# Mutations at the interface between a minibinder and a predicted phosphoribosyltransferase

The target was a predicted phosphoribosyltransferase from *Prochlorococcus*.

Target sequence: MRLLSWEEFNSCVQKIAYLCRDKDFSGVYGVPRGGLCLAVSISHILRIPFLQDPAPNSLVVDDVYETGLTLDTFREIPDVTAFVWLSKVECGWWNAIEVCAPEEWIVFPWEEPLFAKEEEEFYRLNRN

Starting minibinder sequence: SAYEEMKGQMKVLMTSVDKEMVNTLKEVFREEIERLLSKGEITEEEYEDLMKGLEKFAKEKLSR

Here is the predicted structure of the unmutated complex.
């Protein structure tokens, strides 16, 4: 299990914003729910609109690419650019800050307290 | 749980955004909360709590 921190999140957002700094995007769309924190932060840093829906010439962000069931539906949008924090497969049409092993169990900082707390409590109650 | 994840994410994001983004983010969360209810991932009590929280955060941000 790999726990990602809010500090690592900030580093990720700064890298995406830096790599995307020279393109005039119409806005940024975050795939709910995992992409929302990224999209809000990137919208602030790049000073581009936060979008309710993906649009032509927009930046689409998500936390992880695994199967592409959602992200790939945006591929036909004209001039769309996709960025994820982690990709569990080699990148195709999307971009990733990091490519990781498919079997790796990732816990994002907005998930950590709830998920880790529930598992830890269950384990402690059943230890005896 | 979907409820705890949504509640946490709403708190972080709705308190962080500026006024220009509030209404758009509110609609994004409203749609996702409705989807969770329709899929049975949250209860009606959890739905009502999330919707009340969403309205409260939006009103507080827009009143400033």
């Amino acid at each position: 299990m790999r726990l990602l921190s809010w500090e690592e999140f900030n580093s990720c957002v700064q890298k995406i914003a830096y790599l995307c700094r020279d393109k005039d995007f119409s806005g940024v769309y975050g795939v709910p729910r995992g992409g929302l924190c990224l999209a809000v932060s990137i919208s602030h840093i790049l000073r581009i609109p936060f979008l309710q829906d993906p649009a032509p010439n927009s930046l689409v962000v998500d936390d992880v690419y695994e199967t592409g069931l959602t992200l790939d539906t945006f591929r036909e949008i004209p001039d769309v650019t996709a960025f994820v924090w982690l990709s569990k497969v080699e990148c195709g049409w999307w971009n990733a800050i990091e490519v990781c092993a498919p079997e790796e169990w990732i816990v994002f900082p907005w998930e950590e307290p709830l998920f880790a707390k529930e598992e830890e409590e269950f384990y402690r109650l059943n230890r005896n | 749980s979907a409820y705890e994840e949504m509640k946490g994410q709403m708190k972080v994001l709705m308190t962080s955004v500026d006024k220009e983004m509030v209404n758009t983010l509110k609609e994004v969360f409203r749609e996702e909360i409705e989807r969770l209810l329709s899929k049975g991932e949250i209860t009606e009590e959890e739905y009502e709590d999330l919707m009340k929280g969403l309205e409260k955060f939006a009103k507080e941000k827009l009143s400033r």

All structures and effects described here came from a structure prediction model, and binding was never measured.

## The turn between the first two binder helices

Trial 1 introduced D18→M/M21→D. Binder D18, in the loop, had no stable contact with the target, while M21, in helix 2, rested against target V40 and F50. The modelled interface improved greatly, and the variant became the parent sequence. M18 lay against target S43 and H44, D21 stayed beside F50, and the backbone of binder S16 gained a hydrogen bond to target H44. The exchange probably placed the nonpolar side chain where it could help anchor the loop, although neither mutation was tested alone.

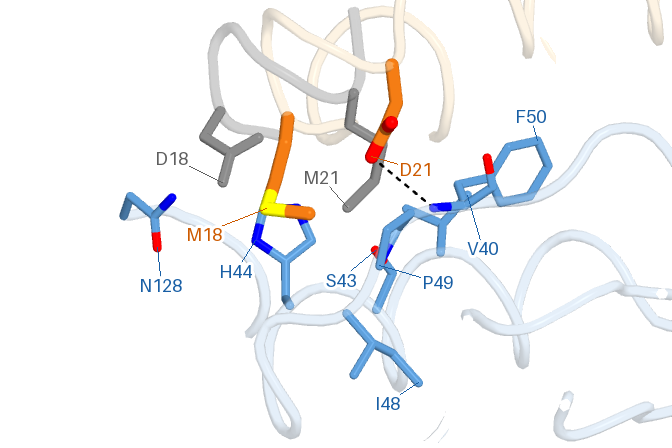
D18→M/M21→D near target V40, S43, H44 and F50, with old side chains in gray, new ones in orange and target residues in blue. In every panel, a dashed line is a polar contact in that particular model; the discussion ignores those that don't recur across predictions.

## Helix 1 against target R33 to V40

In trial 2, Q9→R replaced a helix 1 glutamine that was hydrogen bonded to the backbone of target R33. The mutation was predicted to be strongly deleterious and was discarded. The binder could no longer be placed reliably, so no new contacts could be assigned. A positive charge may have been poorly tolerated between target R33 and the neighboring nonpolar residues.

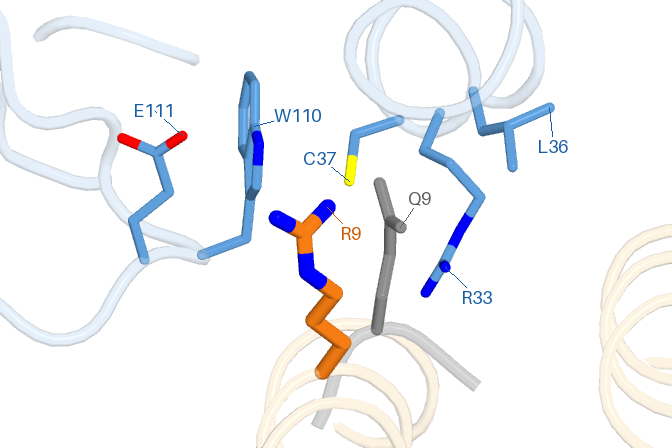
Q9→R with target R33, L36, C37, W110 and E111.

Trial 3 made Q9→M, again removing the amide that bonded to the target backbone. Predicted affinity increased, and M9 was carried forward. The methionine fitted against target R33, L36, C37 and W110. This largely nonpolar site apparently gained more from a flexible, uncharged side chain than it lost with the hydrogen bond.

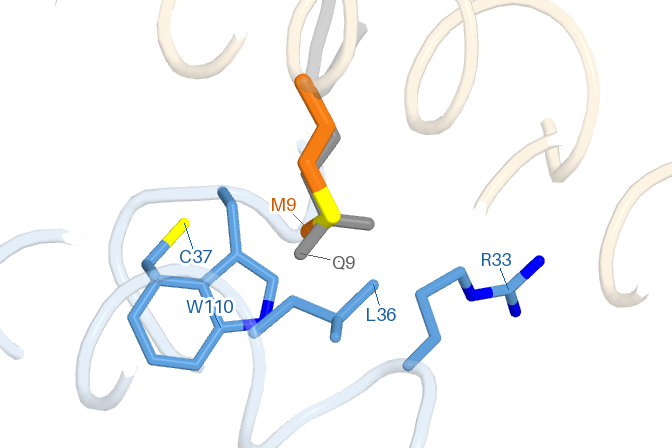
Q9→M with target R33, L36, C37 and W110.

One helical turn further along, binder L13 touched target L36, C37 and V40, and trial 4 tested L13→K. The variant came out far behind in the prediction and was not retained. The model found no dependable arrangement for the complex, plausibly because the lysine's charge would have been shielded from water on a hydrophobic patch without a compensating partner.

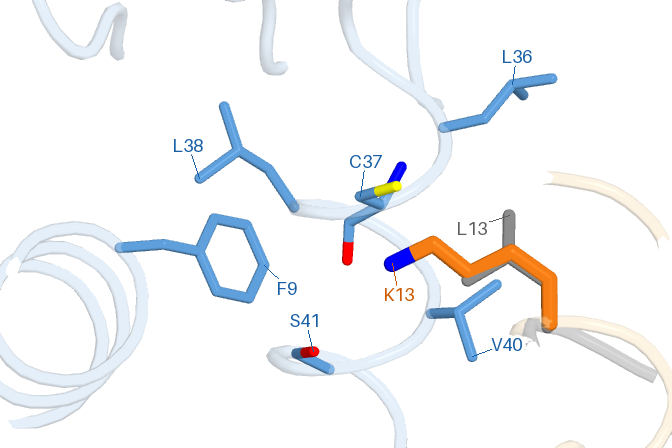
L13→K, superimposed on the parent's pose, with target residues including L36, C37 and V40.

## Helix 2 over target F50

Trial 5 made L25→I at a helix 2 position that leaned on target F50. This was predicted to be beneficial, and I25 entered the parent sequence. The isoleucine reached target V40 as well as F50, suggesting that branching nearer the backbone suited the space between them. Contacts also shifted in helix 1: binder E4 met target E112 and binder V12 met target F9, while binder L13 lost target L36 and C37. The gain may therefore have involved a small repositioning of the binder.

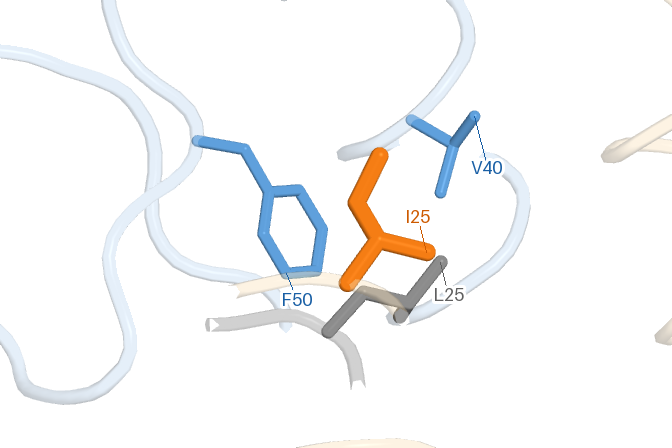
L25→I with target V40 and F50.

## The polar edges and adjoining helix 2 positions

Trial 6 combined E4→N/N23→D. Binder E4, early in helix 1, lay against the similarly charged target E112, whereas N23, in helix 2, made no consistent contact. The modelled interface deteriorated, and the parent sequence was kept. N4 formed a hydrogen bond to target E112, and D23 remained without a steady partner. Binder V12 shifted from target F9 to W6, and binder E5 and M9 lost target W110 and L36, respectively. These losses may have outweighed the relief of charge repulsion.

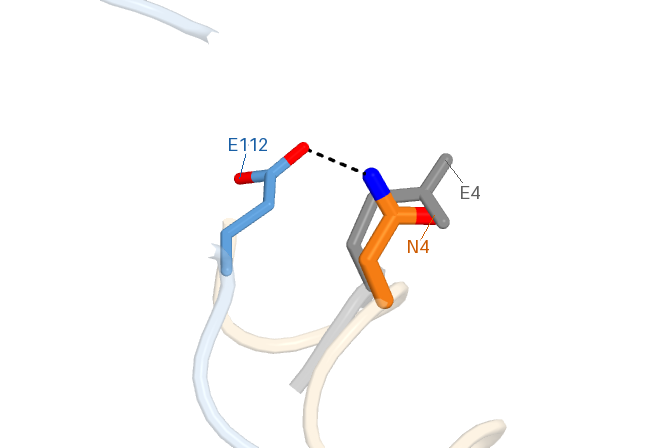
E4→N, from the double mutant, with target E112.

Trial 7 examined E4→N alone, removing the binder's negative charge beside target E112. The mutation was predicted to be neutral and was not adopted. Here N4 only grazed target W110. The proximity of the two glutamates thus seemed to cost little, and the preceding deterioration more likely arose from N23→D or from the combination, although no direct contact of binder residue 23 explained it.

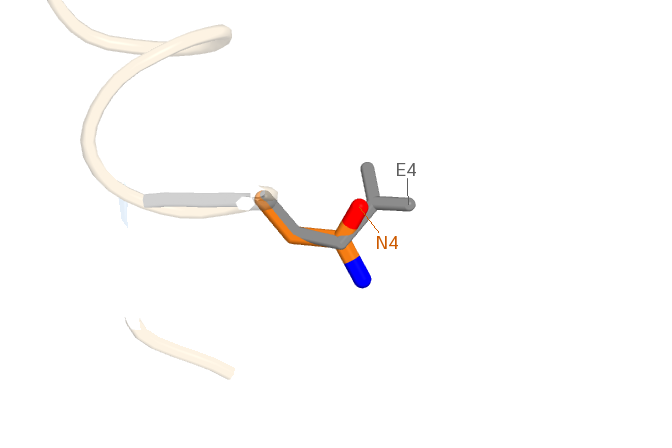
E4→N, with the parent binder superimposed on the new pose and no target residue near enough to be drawn.

In trial 8, I25→L/E31→K altered two helix 2 residues: I25, which bridged target V40 and F50, and E31, which was hydrogen bonded to target Q52. The pair was predicted to impair binding and was dropped. L25 retained only F50, and K31 scarcely reached Q52, although binder K11 gained a salt bridge to target E119. Reversing trial 5 could account for the decline, so the separate effect of the new lysine remained unknown.

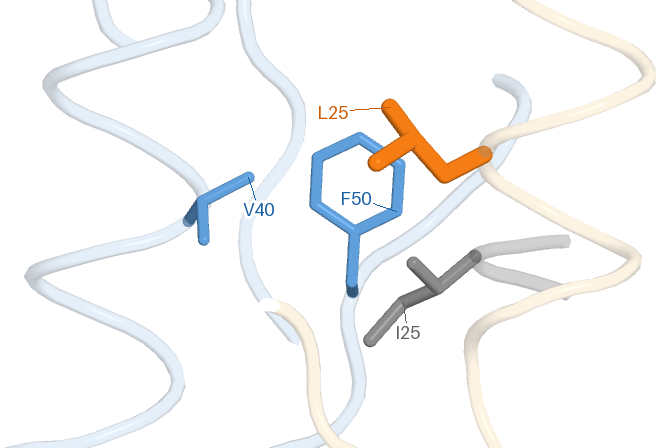
I25→L, from the double mutant, with target V40 and F50.

Trial 9 used E4→K to reverse the charge of the binder residue lying against target E112. Predicted affinity was essentially unchanged, and E4 stayed. K4 touched E112 without forming a salt bridge. Since acidic, neutral and basic residues performed alike, charge at this position was probably screened by solvent.

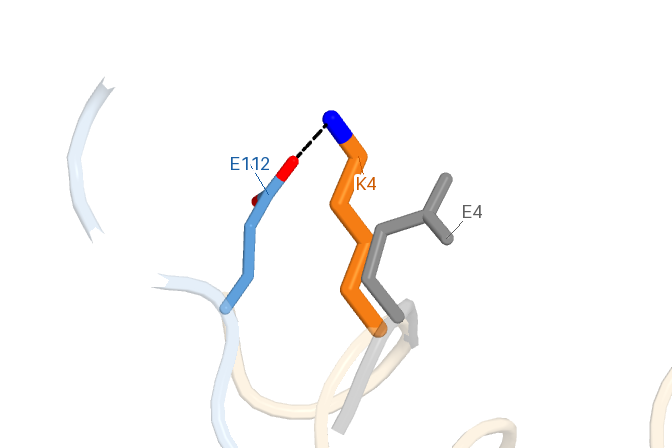
E4→K with target E112.

## Helix 1 beside target W6, F9 and W110

Binder V12 sat against target F9, C37 and V40, and trial 10 enlarged it with V12→F. Predicted affinity decreased, so the valine was retained. F12 kept those partners and added target W6, but binder M9 lost target L36 and binder E4 left target E112. The ring may have acted as a wedge, making a local contact at the expense of the fit along the helix.

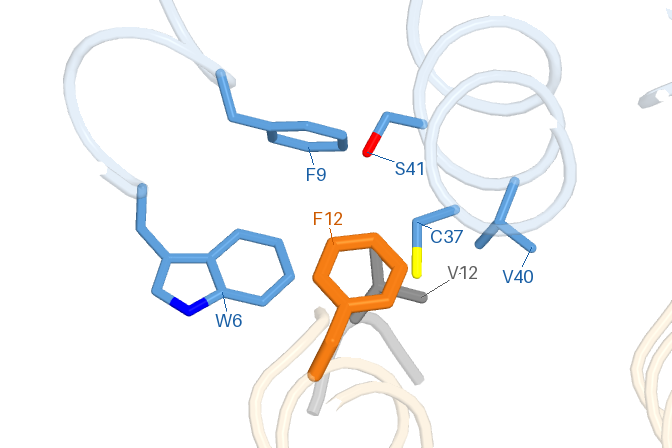
V12→F with target W6, F9, C37, V40 and S41.

Trial 11 joined two earlier mutations as E4→N/V12→F, changing both the glutamate beside target E112 and the valine on target F9, C37 and V40. The combination came out behind in the prediction and was set aside. N4 touched E112 and F12 again reached target W6, while binder M9 again lost target L36. A salt bridge also appeared between binder E41 and target R33. Given the single mutants, the phenylalanine was the likelier cause of the decline.

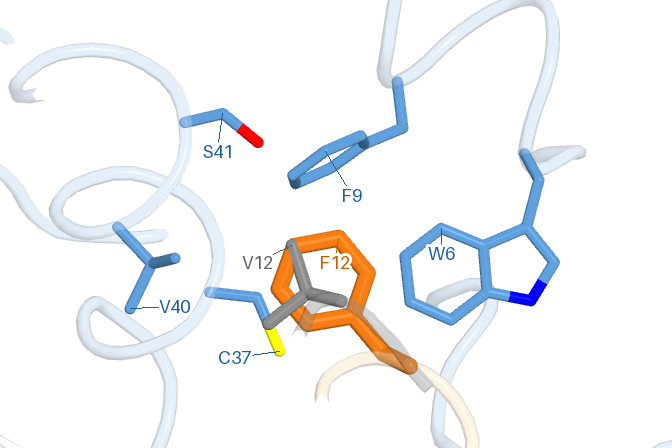
V12→F, from the double mutant, with target W6, F9, C37, V40 and S41.

In trial 12, G8→V added a side chain where helix 1 only brushed target W6 and W110. The modelled interface deteriorated sharply, and the glycine was kept. V8 pressed against both tryptophans, but binder M9 separated from target L36 and binder E4 from target E112. Glycine's sparse contacts probably reflected a need for clearance, with the absence of a side chain letting the helix approach closely.

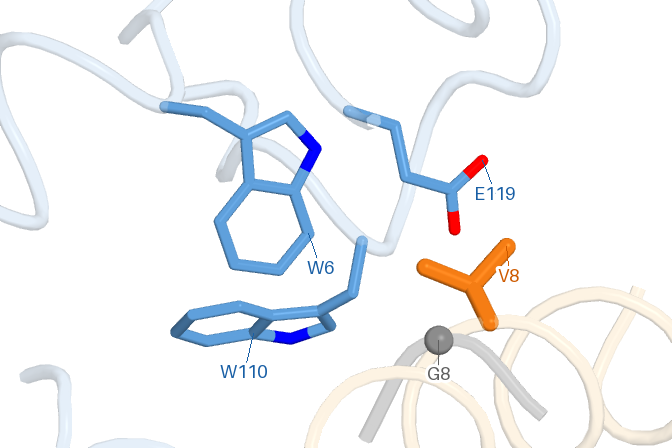
G8→V with target W6, W110 and E119.

## The binder glutamates around target R33

Trial 13 introduced E5→A/E32→I. Binder E5, in helix 1, formed a salt bridge with target R33, touched W110 and lay near the acidic E111; binder E32, in helix 2, rested on target P32 and R33. The mutations were predicted to impair binding severely and were rejected. No reliable binding mode emerged. Removing both acidic neighbors of the target arginine probably destroyed a favorable charge pairing, but the loss could not be assigned to either mutation individually.

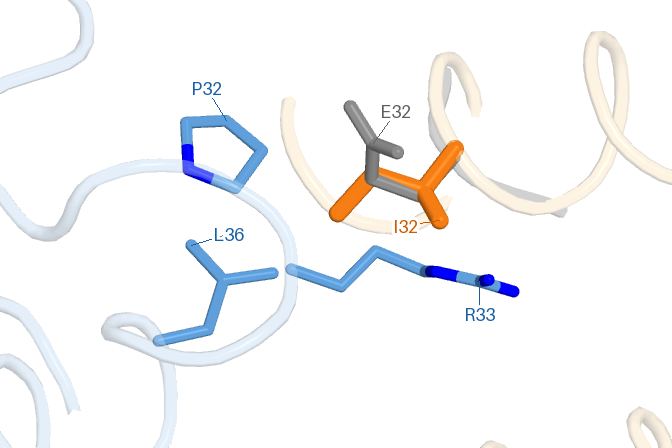
E32→I, from the double mutant superimposed on the parent's pose, with target P32, R33 and L36.

## Positions facing target V40, F50 and Q52

Trial 14 shortened binder L13, which by then touched only target V40, through L13→A. The variant came out level in the prediction, and the parent sequence stood. A13 still reached V40. Binder S16 gained contact with that valine and a backbone hydrogen bond to target H44, perhaps offsetting contacts lost by binder E4 and M9. Together with trial 4, this suggested that nonpolar character mattered more than size at position 13.

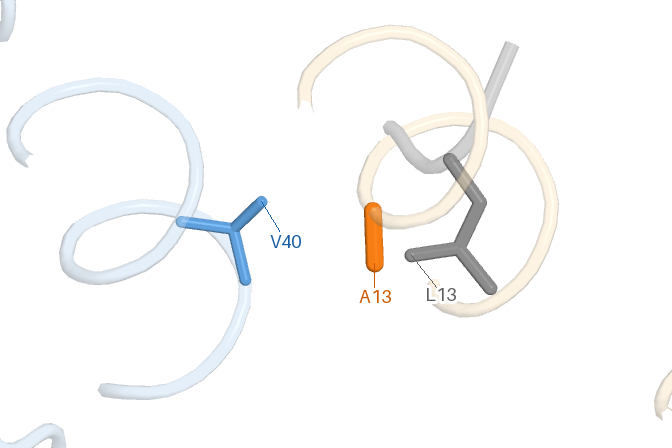
L13→A with target V40.

In trial 15, E27→I replaced a helix 2 glutamate that made only glancing contact with target Q52. Predicted affinity hardly moved, and the mutation was not carried forward. I27 was similarly marginal to Q52, so the position probably lay too far toward the rim for a hydrophobic side chain to bury much surface.

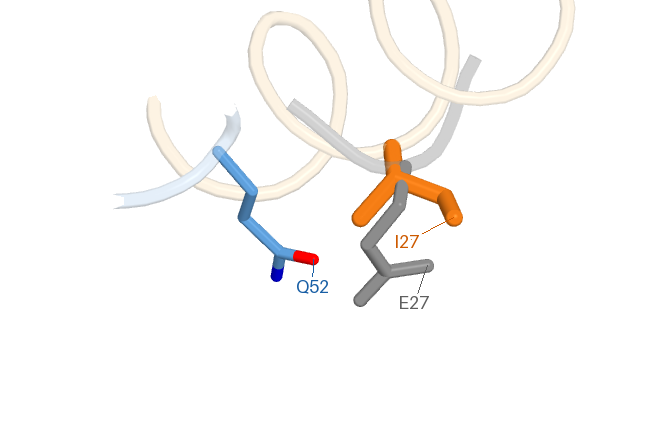
E27→I with target Q52.

Trial 16 tested T24→D at a helix 2 threonine lying against target F50 and Q52. It was predicted to be highly deleterious, and T24 was retained. D24 formed a hydrogen bond to Q52 but no longer touched F50, while binder E31 lost its own bond to Q52 and binder M9 lost target L36. The aspartate apparently traded one hydrogen bond for another while giving up threonine's nonpolar contact with the aromatic ring.

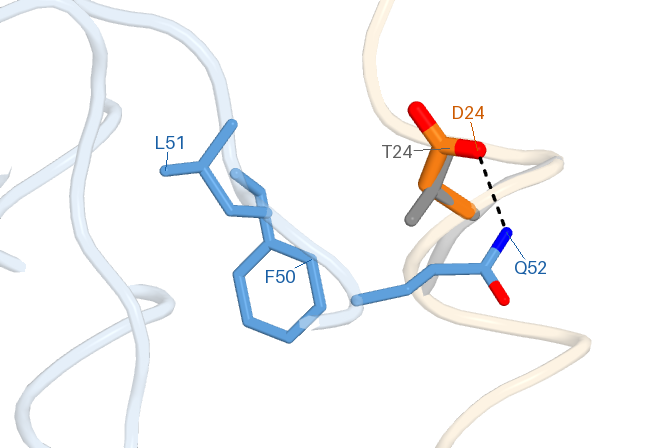
T24→D with target F50, L51 and Q52.

## The interface as a whole

The best design was the parent sequence established in trial 5. It carried Q9→M/D18→M/M21→D/L25→I and came out far ahead of the starting design in the prediction, with a confidently modelled interface.

Final minibinder sequence: SAYEEMKGMMKVLMTSVMKEDVNTIKEVFREEIERLLSKGEITEEEYEDLMKGLEKFAKEKLSR

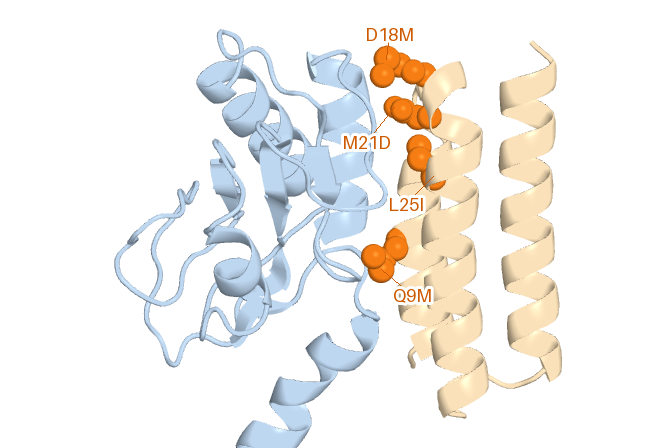
The final complex, with the target in pale blue, the binder in pale orange and the side chains that differ from the start as orange spheres.

The predictions favored a binder that covered the target's hydrophobic surface with moderately sized nonpolar side chains. In helix 1, this meant methionine at position 9 against target R33, L36, C37 and W110, valine at 12, leucine or alanine at 13, and glycine at 8 beside the target tryptophans. In helix 2, it meant threonine at 24 on target F50 and isoleucine at 25 across target V40 and F50. Binder V28 and F29 also covered target L36, but were never varied.

Around this core, the predictions favored binder M18 and D21 as a pair. In the final model, M18 lay against target R47 and I48, and D21 was hydrogen bonded to target S43 and the backbone of F50. They also favored keeping the binder pair E5 and E32 around target R33, whereas single mutations at binder positions 4 and 27 made little difference. The changes predicted to be worth avoiding were a positive charge at binder position 9 or 13, added bulk at 8 or 12, aspartate at 24, and the joint removal of the glutamates beside target R33.